# Editing a nanobody against a PaaI family thioesterase

The starting design is a nanobody modelled against a PaaI family thioesterase from an Alphaproteobacteria bacterium. All structures and binding outcomes here come from computation, and none has been measured.

Target sequence: MTLQLPDGYSEIVMENPFLDLVGPIYGRDNEGRIEIGLYADDRHKNPGGVVHGGLLMTLVDNLMGATIHHTVGARYAATVSLNCDFLSATKPGEWISGIGEVTRHTRSMVFIRGDIKADDRLVMSATGIFKFLDKPTTR

Starting nanobody: QVQLVESGGGLVQAGGSLRLSCAASGFTFSSYYMAWYRQAPGKEREWVAAISPDGSSTKYADSVKGRFTISRDNAKNTVYLQMNSLKPEDTAVYYCYVIGGFFYWGQGTQVTVSA

The predicted pose of the binder on its target:
């Protein structure tokens, strides 16, 4: 690997063809708290030369799914709602990382928030609603 | 495909010892941090210990420091948890976990510590 990762990060082992298009994506487990990260590069740019907002949404959706699975149960959950506030632009060369936190869960629903930073700068604040499923969906 | 198979659990009296093993496959084991978690009935899964890819750095939850030792053998793709001075509070299903493996959990191994 030619890039120096922050301490404790490993490349994710999940086979996810969509994430492979934008990856590599990295994970850290800070004493039970899931973090994800990615180095932004030229593949991630929008026409204006900054990181595409859709990349940040992809990261936070994955962060939330992983956080739910890790903390509240090994059950499939589908995104019902994802609400994202884009607070600052990001650029190629920045380390994009995120932390998620389940705010509440019921038998069938999970409410979660996530923050994304570029280096130390908060660039996205998000909330999510997920629904547990009995089986994986095909979508 | 990531697979994690935990073993070595059992029934033990308080003050006893057990050594757990976790056989890993489906990823380049020596490149990854590994962790142990546990889950008691009716409780959330809790982090127990973690170890760096080359084994040089370890961290422990406060509740197990000084009693548990995490180690790894990269030639055997195996991570271990040596558990000494066991207490009834250590009763749980123990899971190993590859950091970055978010959705991959094995079936775990049951540890039961009787008074």
């Amino acid at each position: 690997m030619t890039l120096q990762l922050p301490d404790g990060y490993s490349e994710i082992v999940m086979e996810n063809p969509f994430l492979d298009l934008v990856g590599p994506i990295y994970g850290r487990d800070n004493e039970g708290r899931i973090e994800i990260g990615l180095y932004a590069d030229d593949r991630h740019k929008n026409p204006g030369g900054v990181v595409h907002g859709g990349l940040l949404m992809t990261l936070v959706d994955n962060l939330m799914g992983a956080t739910i699975h890790h903390t509240v149960g090994a059950r499939y959950a589908a995104t019902v709602s994802l609400n994202c506030d884009f607070l600052s632009a990001t650029k190629p060369g920045e380390w994009i990382s995120g932390i998620g936190e389940v705010t509440r869960h019921t038998r069938s629903m999970v409410f979660i928030r996530g923050d994304i930073k570029a280096d130390d700068r908060l660039v996205m604040s998000a909330t999510g609603i997920f629904k547990f499923l009995d089986k994986p969906t095909t979508r | 495909q990531v697979q994690l198979v935990e073993s070595g659990g059992g029934l033990v009296q308080a003050g006893g010892s057990l050594r757990l093993s976790c056989a890993a496959s489906g990823f380049t084991f020596s490149s990854y941090y590994m962790a142990w978690y546990r889950q008691a009935p009716g409780k959330e899964r809790e982090w127990v210990a973690a170890i760096s890819p080359d084994g040089s750095s370890t961290k422990y939850a406060d509740s197990v420091k000084g009693r548990f030792t995490i180690s790894r053998d990269n030639a055997k793709n195996t991570v271990y948890l040596q558990m000494n001075s066991l207490k009834p509070e250590d009763t749980a299903v123990y899971y190993c976990y590859v950091i970055g493996g978010f959705f991959y959990w094995g079936q775990g191994t049951q540890v039961t510590v009787s008074a």

Residues are numbered sequentially along each chain, without an antibody numbering scheme. The binder's CDR3 loop lies across the target's loop at Ile12 to Met14, its strand at Gly27 to Asp29, and its helix at Gly65 to His70. CDR1 meets the target between Asp7 and Val13. From the binder's framework, Tyr37 hydrogen-bonds to target Asp29 and His70, while Trp47 rests against target Glu31 and Gly32.

Each round edits the baseline, the best design so far, and is judged against it.

## Round 1: glycine 100 to tryptophan

Problem: The binder's Gly100, in CDR3, forms a backbone-to-backbone hydrogen bond with target Val13. What happens when it becomes tryptophan?

Solution: The edit is predicted to weaken binding sharply, and the baseline stays. The variant has no reliable placement on the target. A backbone this close to the target probably leaves little room for a large ring.

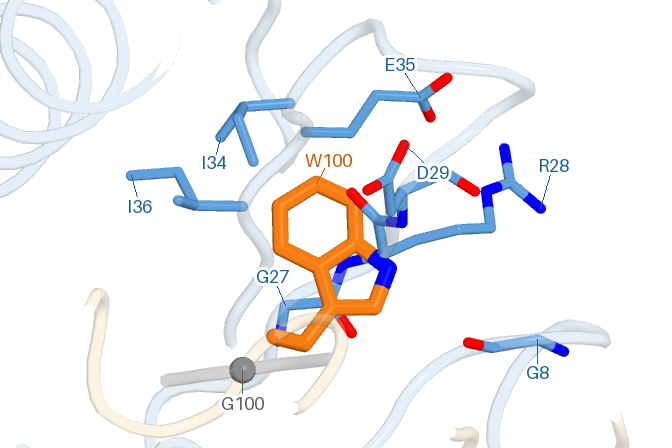
Glycine 100 to tryptophan, overlaid on the earlier pose near target Gly27, Arg28 and Asp29, with the old side chain gray, the new one orange and target residues blue. Only one of the repeated predictions is pictured each time, with dashes for its possible hydrogen bonds; the description keeps to bonds found in a majority of the models.

## Round 2: tyrosine 97 to phenylalanine

Problem: The binder's Tyr97, at the start of CDR3, leans on target His70. What does removing its hydroxyl do?

Solution: Predicted binding is essentially unchanged, so tyrosine stays. Phenylalanine still meets His70 and also touches target Asp29, which suggests that the ring does most of the work.

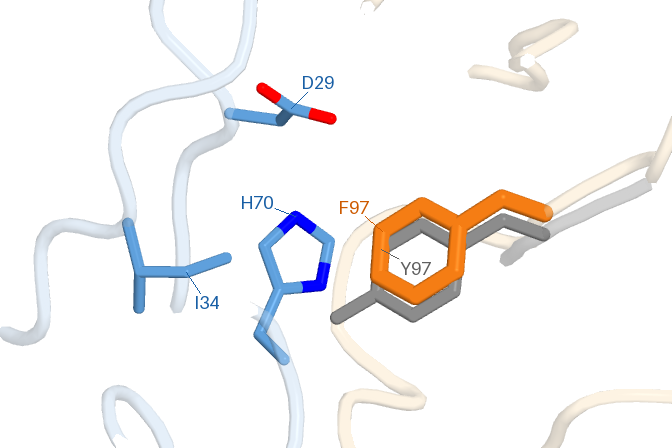
Tyrosine 97 to phenylalanine, with target Asp29, Ile34 and His70.

## Round 3: phenylalanine 27 to valine

Problem: In CDR1, the binder's Phe27 rests against target Val13. How does the smaller valine fare?

Solution: The modelled interaction is about as strong as before, and the edit is not kept. Valine only grazes Val13, while binder Phe102 gains a backbone hydrogen bond to target His69. The original contact appears dispensable.

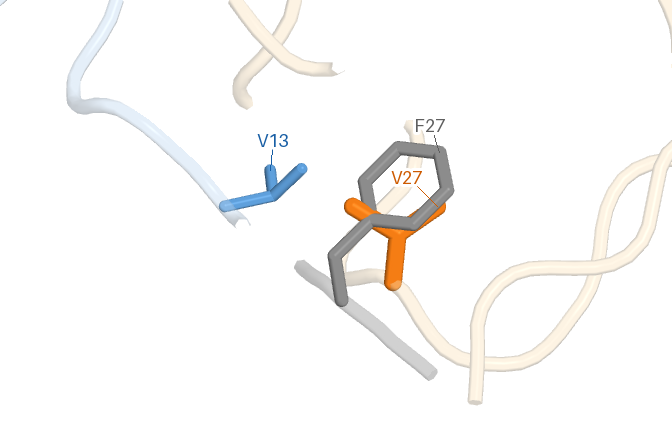
Phenylalanine 27 to valine, with target Val13.

## Round 4: isoleucine 99 to leucine

Problem: The binder's Ile99, in CDR3, lies against target Arg28 and Asp29. What follows from changing it to its isomer, leucine?

Solution: This edit is expected to hurt and is dropped. The variant's position on the target is uncertain, so there are no contacts to interpret. Leucine branches farther from the backbone, and that shape may fit the target strand less well.

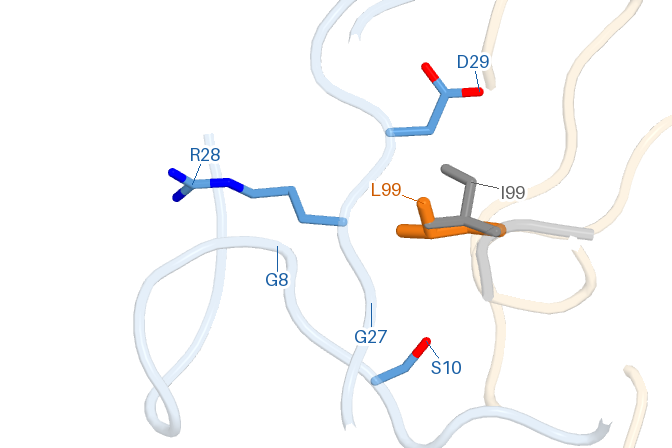
Isoleucine 99 to leucine, with target Gly27, Arg28 and Asp29.

## Round 5: valine 98 to tryptophan

Problem: The binder's Val98, in CDR3, only brushes target Val13. What does tryptophan do here?

Solution: It is predicted to strengthen binding greatly, and the variant becomes the baseline. Trp98 settles against Val13, while binder Val2 and Tyr32 lose their contact with it. In the framework, Gln39 and Arg45 gain hydrogen bonds to the backbone of target Val72 and His69, respectively, and Glu44 meets target Thr71. The large ring may both cover a hydrophobic spot and adjust how the whole nanobody sits.

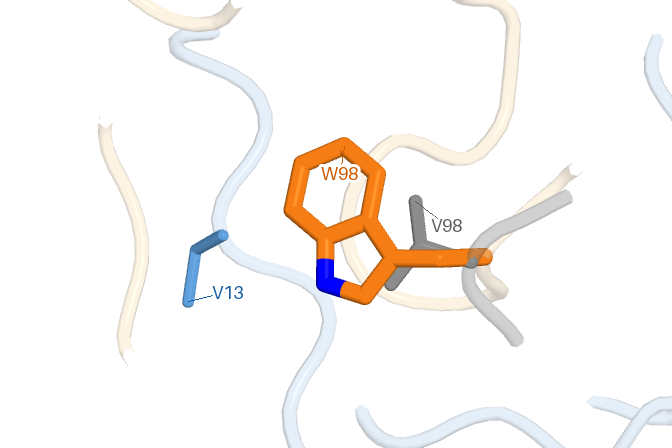
Valine 98 to tryptophan, with target Val13.

## Round 6: tryptophan 98 to tyrosine and phenylalanine 102 to methionine

Problem: In the binder's CDR3, Trp98 covers target Val13, and Phe102 touches target Ile12, Met14, Ile36, Asn62 and Ala66. What if they become tyrosine and methionine, respectively?

Solution: Predicted binding is about the same, and the baseline stands. Tyr98 makes no lasting contact with the target, whereas Met102 keeps the same neighbors as phenylalanine. Aromatic bulk at 98 may matter beyond its direct contact, but the effects of the two edits cannot be separated.

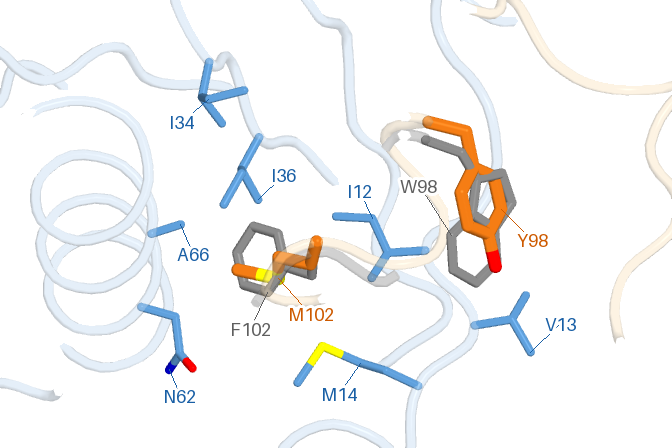
Tryptophan 98 to tyrosine and phenylalanine 102 to methionine, with target Ile12, Val13, Met14, Ile36 and Ala66.

## Round 7: tyrosine 97 to glutamine

Problem: In this baseline, the binder's Tyr97 both leans on target His70 and hydrogen-bonds to it. How does glutamine compare?

Solution: The modelled interaction gets much weaker, and tyrosine stays. No dependable pose emerges. Glutamine can form hydrogen bonds, but it lacks the broad, flat face that probably suits the histidine.

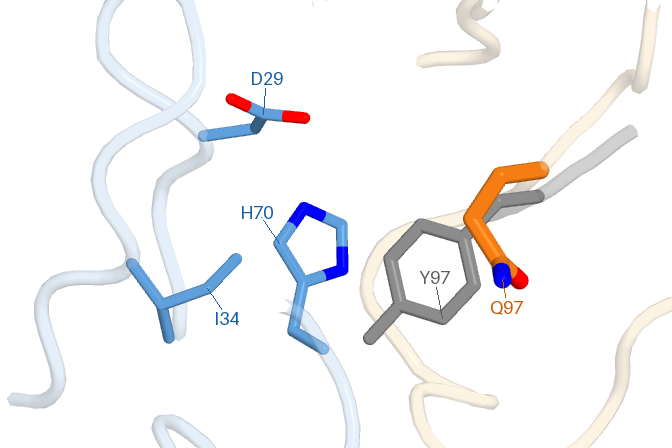
Tyrosine 97 to glutamine, with target Asp29, Ile34 and His70.

## Round 8: tyrosine 97 to arginine

Problem: What if the binder's Tyr97, with its ring contact and hydrogen bond to target His70, becomes a positively charged arginine?

Solution: Predicted binding is greatly reduced, so the edit is discarded. Arginine keeps both kinds of contact with His70, but binder Gln39, Glu44 and Arg45 lose contacts along target His69 to Val72. A flexible, charged chain may support this arrangement less well than a rigid ring.

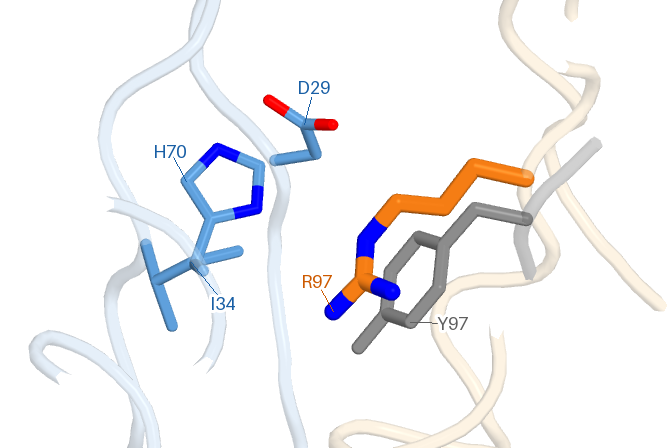
Tyrosine 97 to arginine, with target Asp29, Ile34 and His70.

## Round 9: glycine 100 to asparagine

Problem: The binder's Gly100 now bonds backbone to backbone with target Val13 and Met14. What is the effect of asparagine?

Solution: The edit is predicted to diminish binding severely, and glycine stays. Asn100 keeps the Val13 bond and adds hydrogen bonds to target Ser10 and the backbone of Gly27. However, the Met14 bond disappears, as does binder Tyr32's bond to the backbone of target Glu11. As with tryptophan, a side chain here probably disturbs the loop's close fit.

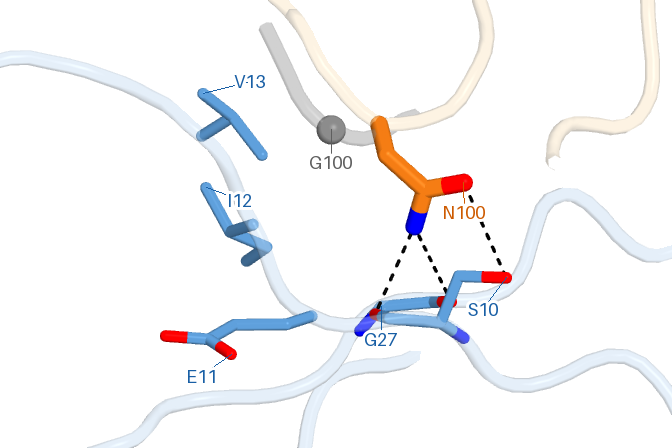
Glycine 100 to asparagine, with target Ser10, Glu11, Val13 and Gly27.

## Round 10: tyrosine 97 to leucine and phenylalanine 103 to leucine

Problem: The binder's Tyr97 engages target His70, and its Phe103, also in CDR3, lies against target Met14, Gly65, Ala66 and His69. What happens when both become leucine?

Solution: The pair is expected to hurt badly and is not kept. Leu97 scarcely reaches target Asp29 and His70. Leu103 leaves Met14 and Gly65, touching target Ile34, Ala66, His69 and His70. Hydrophobicity alone seems insufficient at one or both positions, though neither edit can be blamed individually.

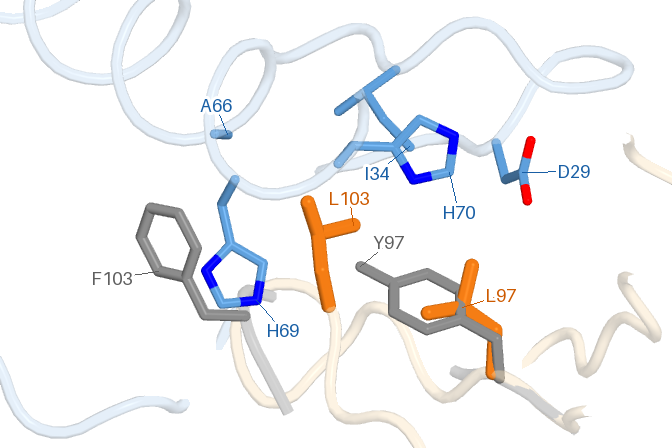
Tyrosine 97 to leucine and phenylalanine 103 to leucine, with the old binder overlaid on the new pose near target Ile34, Ala66, His69 and His70.

## Round 11: isoleucine 99 to histidine

Problem: The binder's Ile99 now nestles against target Gly27, Arg28 and Ile34. How does histidine fare there?

Solution: Binding is predicted to weaken greatly, and the baseline holds. His99 touches target Asp29 instead, and binder Gln39 and Arg45 lose their hydrogen bonds to the target backbone. A flat, polar ring probably matches this largely nonpolar spot poorly.

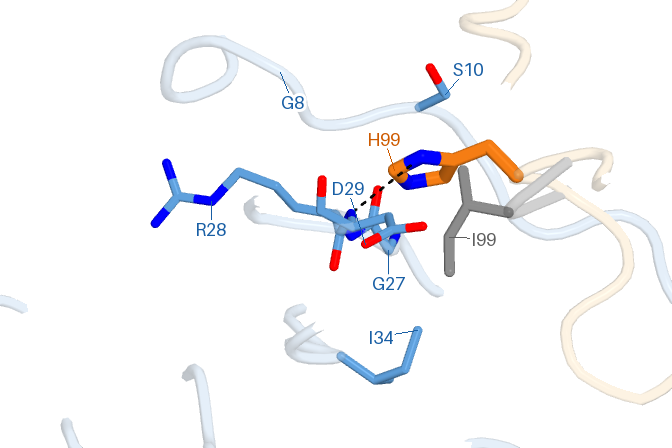
Isoleucine 99 to histidine, with target Gly27, Arg28, Asp29 and Ile34.

## Round 12: isoleucine 99 to valine

Problem: Valine branches like isoleucine but is one carbon shorter. What does it do in place of the binder's Ile99, against target Gly27, Arg28 and Ile34?

Solution: Predicted binding is reduced, so isoleucine stays. Val99 keeps Gly27 and Arg28 but no longer reaches Ile34. Together with the leucine result, this suggests that both length and branching matter.

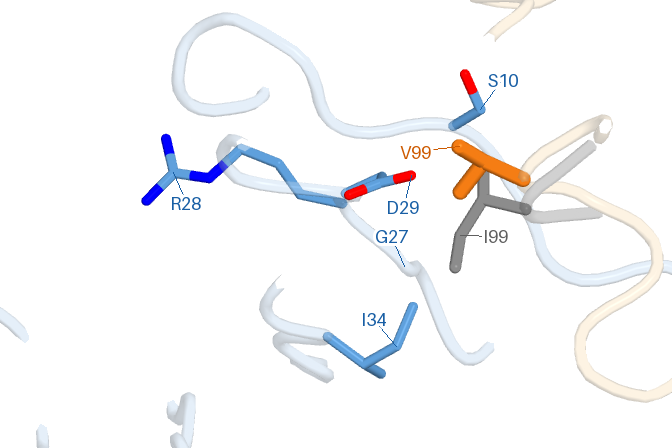
Isoleucine 99 to valine, with target Gly27, Arg28 and Ile34.

## Round 13: tyrosine 32 to threonine and isoleucine 99 to threonine

Problem: In CDR1, the binder's Tyr32 touches target Ser10 and hydrogen-bonds to the backbone of target Glu11. Its Ile99 meets target Gly27, Arg28 and Ile34. What if both become threonine?

Solution: The modelled interaction gets far weaker, and both edits are dropped. Thr32 hardly contacts Ser10, while Thr99 trades isoleucine's neighbors for a hydrogen bond to Ser10 and contact with target Asp29. The earlier results at 99 make that edit a plausible cause, but this pair does not isolate it.

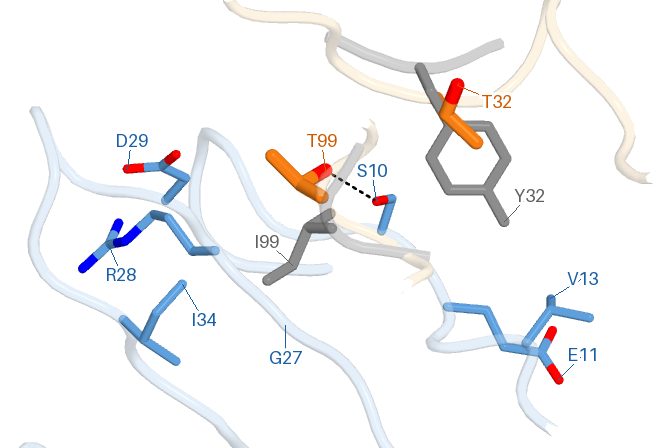
Tyrosine 32 to threonine and isoleucine 99 to threonine, with target Ser10, Glu11, Gly27, Asp29 and Ile34.

## Round 14: tyrosine 32 to valine

Problem: What happens if the binder's Tyr32, which touches target Ser10 and bonds to the Glu11 backbone, becomes valine?

Solution: The edit is predicted to boost binding, and it joins Trp98 in the new baseline. Val32 only skims Ser10, but binder Trp98 gains a hydrogen bond to that serine, and binder Tyr33 gains one to target Asp7. The smaller side chain may let these neighbors settle closer. Binder Gln39 and Arg45 lose their bonds to the target backbone, so those bonds appear not to be essential.

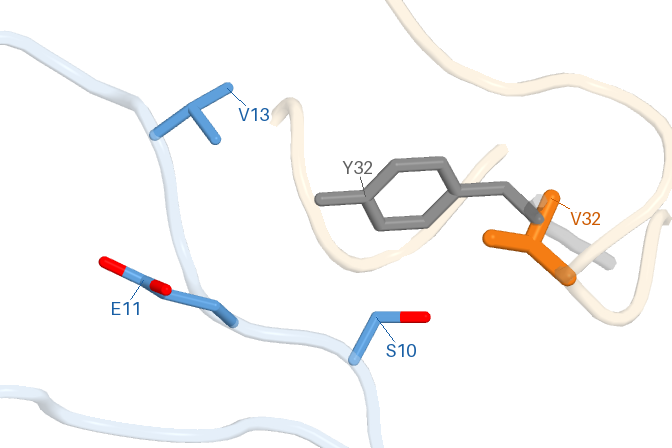
Tyrosine 32 to valine, with target Ser10, Glu11 and Val13.

## Round 15: tyrosine 97 to lysine

Problem: The binder's Tyr97 still rests on target His70, with target Asp29 nearby. How does lysine compare?

Solution: Predicted binding is sharply reduced, and the edit is set aside. The variant cannot be placed with confidence. As with arginine, a positive charge near Asp29 apparently cannot make up for the ring.

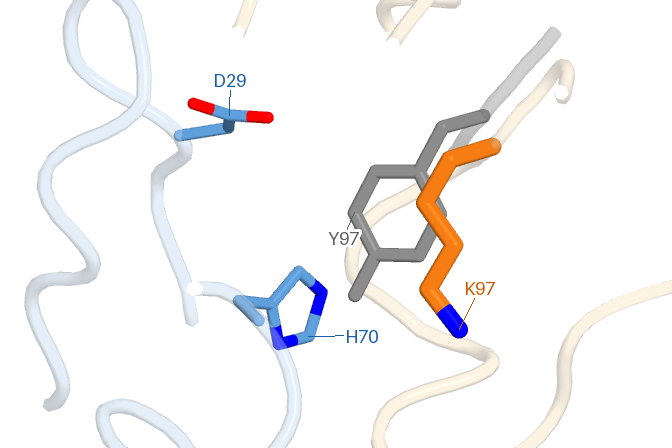
Tyrosine 97 to lysine, with target Asp29 and His70.

## Round 16: phenylalanine 103 to tyrosine

Problem: The binder's Phe103 now lies against target Met14 and His69. What does adding a hydroxyl do?

Solution: Predicted binding is effectively unchanged, so the baseline stays. Tyr103 retains both contacts and also touches target Ala66. Its hydroxyl forms no hydrogen bond with the target, which may explain the lack of gain.

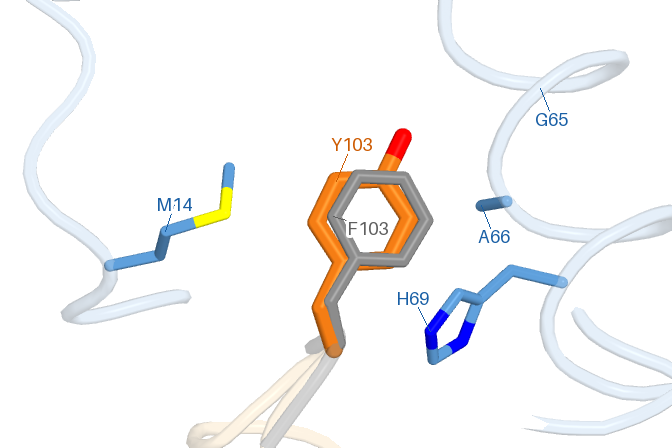
Phenylalanine 103 to tyrosine, with target Met14, Gly65, Ala66 and His69.

## Round 17: phenylalanine 102 to glycine and phenylalanine 103 to tyrosine

Problem: The binder's Phe102 touches target Ile12, Met14, Ile36 and Ala66, and its Phe103 touches target Met14 and His69. What if they become glycine and tyrosine, respectively?

Solution: The pair is predicted to strengthen binding, and both edits are kept. Gly102 makes only faint contact with Ile12 and Met14. Tyr103 lies against Met14, Ala66 and His69, and now hydrogen-bonds to the backbone of target Gly65 and Ala66. Since tyrosine alone makes little difference, glycine probably supplies the room or flexibility it needs to reach the helix. Glycine is not tested alone, so its independent effect is unknown.

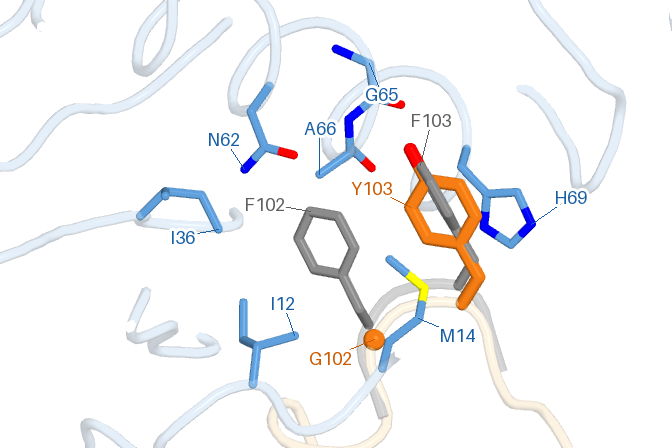
Phenylalanine 102 to glycine and phenylalanine 103 to tyrosine, with target Ile12, Met14, Gly65, Ala66 and His69.

## The resulting design

The best design overall carries tyrosine 32 to valine, valine 98 to tryptophan, phenylalanine 102 to glycine and phenylalanine 103 to tyrosine. Its predicted binding is far stronger than the starting design's, and its interface is modelled with confidence.

Final nanobody: QVQLVESGGGLVQAGGSLRLSCAASGFTFSSVYMAWYRQAPGKEREWVAAISPDGSSTKYADSVKGRFTISRDNAKNTVYLQMNSLKPEDTAVYYCYWIGGGYYWGQGTQVTVSA

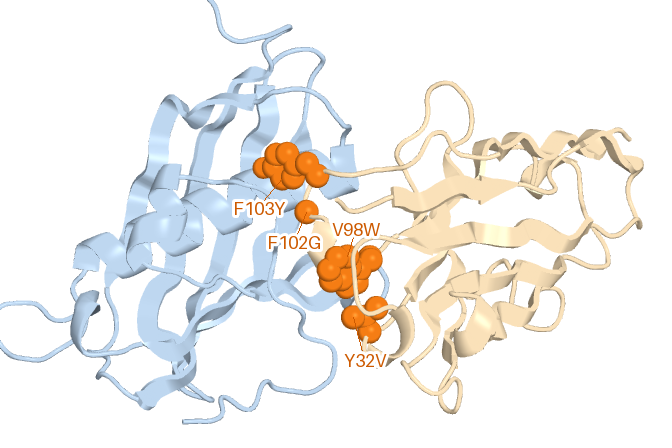
The whole final complex, with the target pale blue, the binder pale orange and the side chains that differ from the start shown as orange spheres.

## What this target wants from a binder

The predictions favor an interface built around the binder's CDR3. Position 97 prefers an aromatic ring against target His70. Position 98 favors a large aromatic residue, with tryptophan reaching target Val13 and Ser10. Isoleucine fits best at 99, against target Gly27, Arg28 and Ile34, and glycine at 100 allows a close backbone pairing with target Val13. Glycine at 102 together with tyrosine at 103 suits the target helix at Gly65 and Ala66. In CDR1, valine is favored over tyrosine at 32.

Around this core, binder Tyr33 bonds to target Asp7, Tyr37 to target Asp29 and His70, and Glu44 to target His105. Binder Lys59 forms a salt bridge with target Glu31, while Trp47 covers target Glu31 and Gly32 and Trp105 meets target His70. These binder positions are never edited, so their importance is untested.

The predictions argue against flexible polar or charged residues at 97, against changing the shape or polarity of Ile99, and against adding a side chain at 100, even one that brings new hydrogen bonds.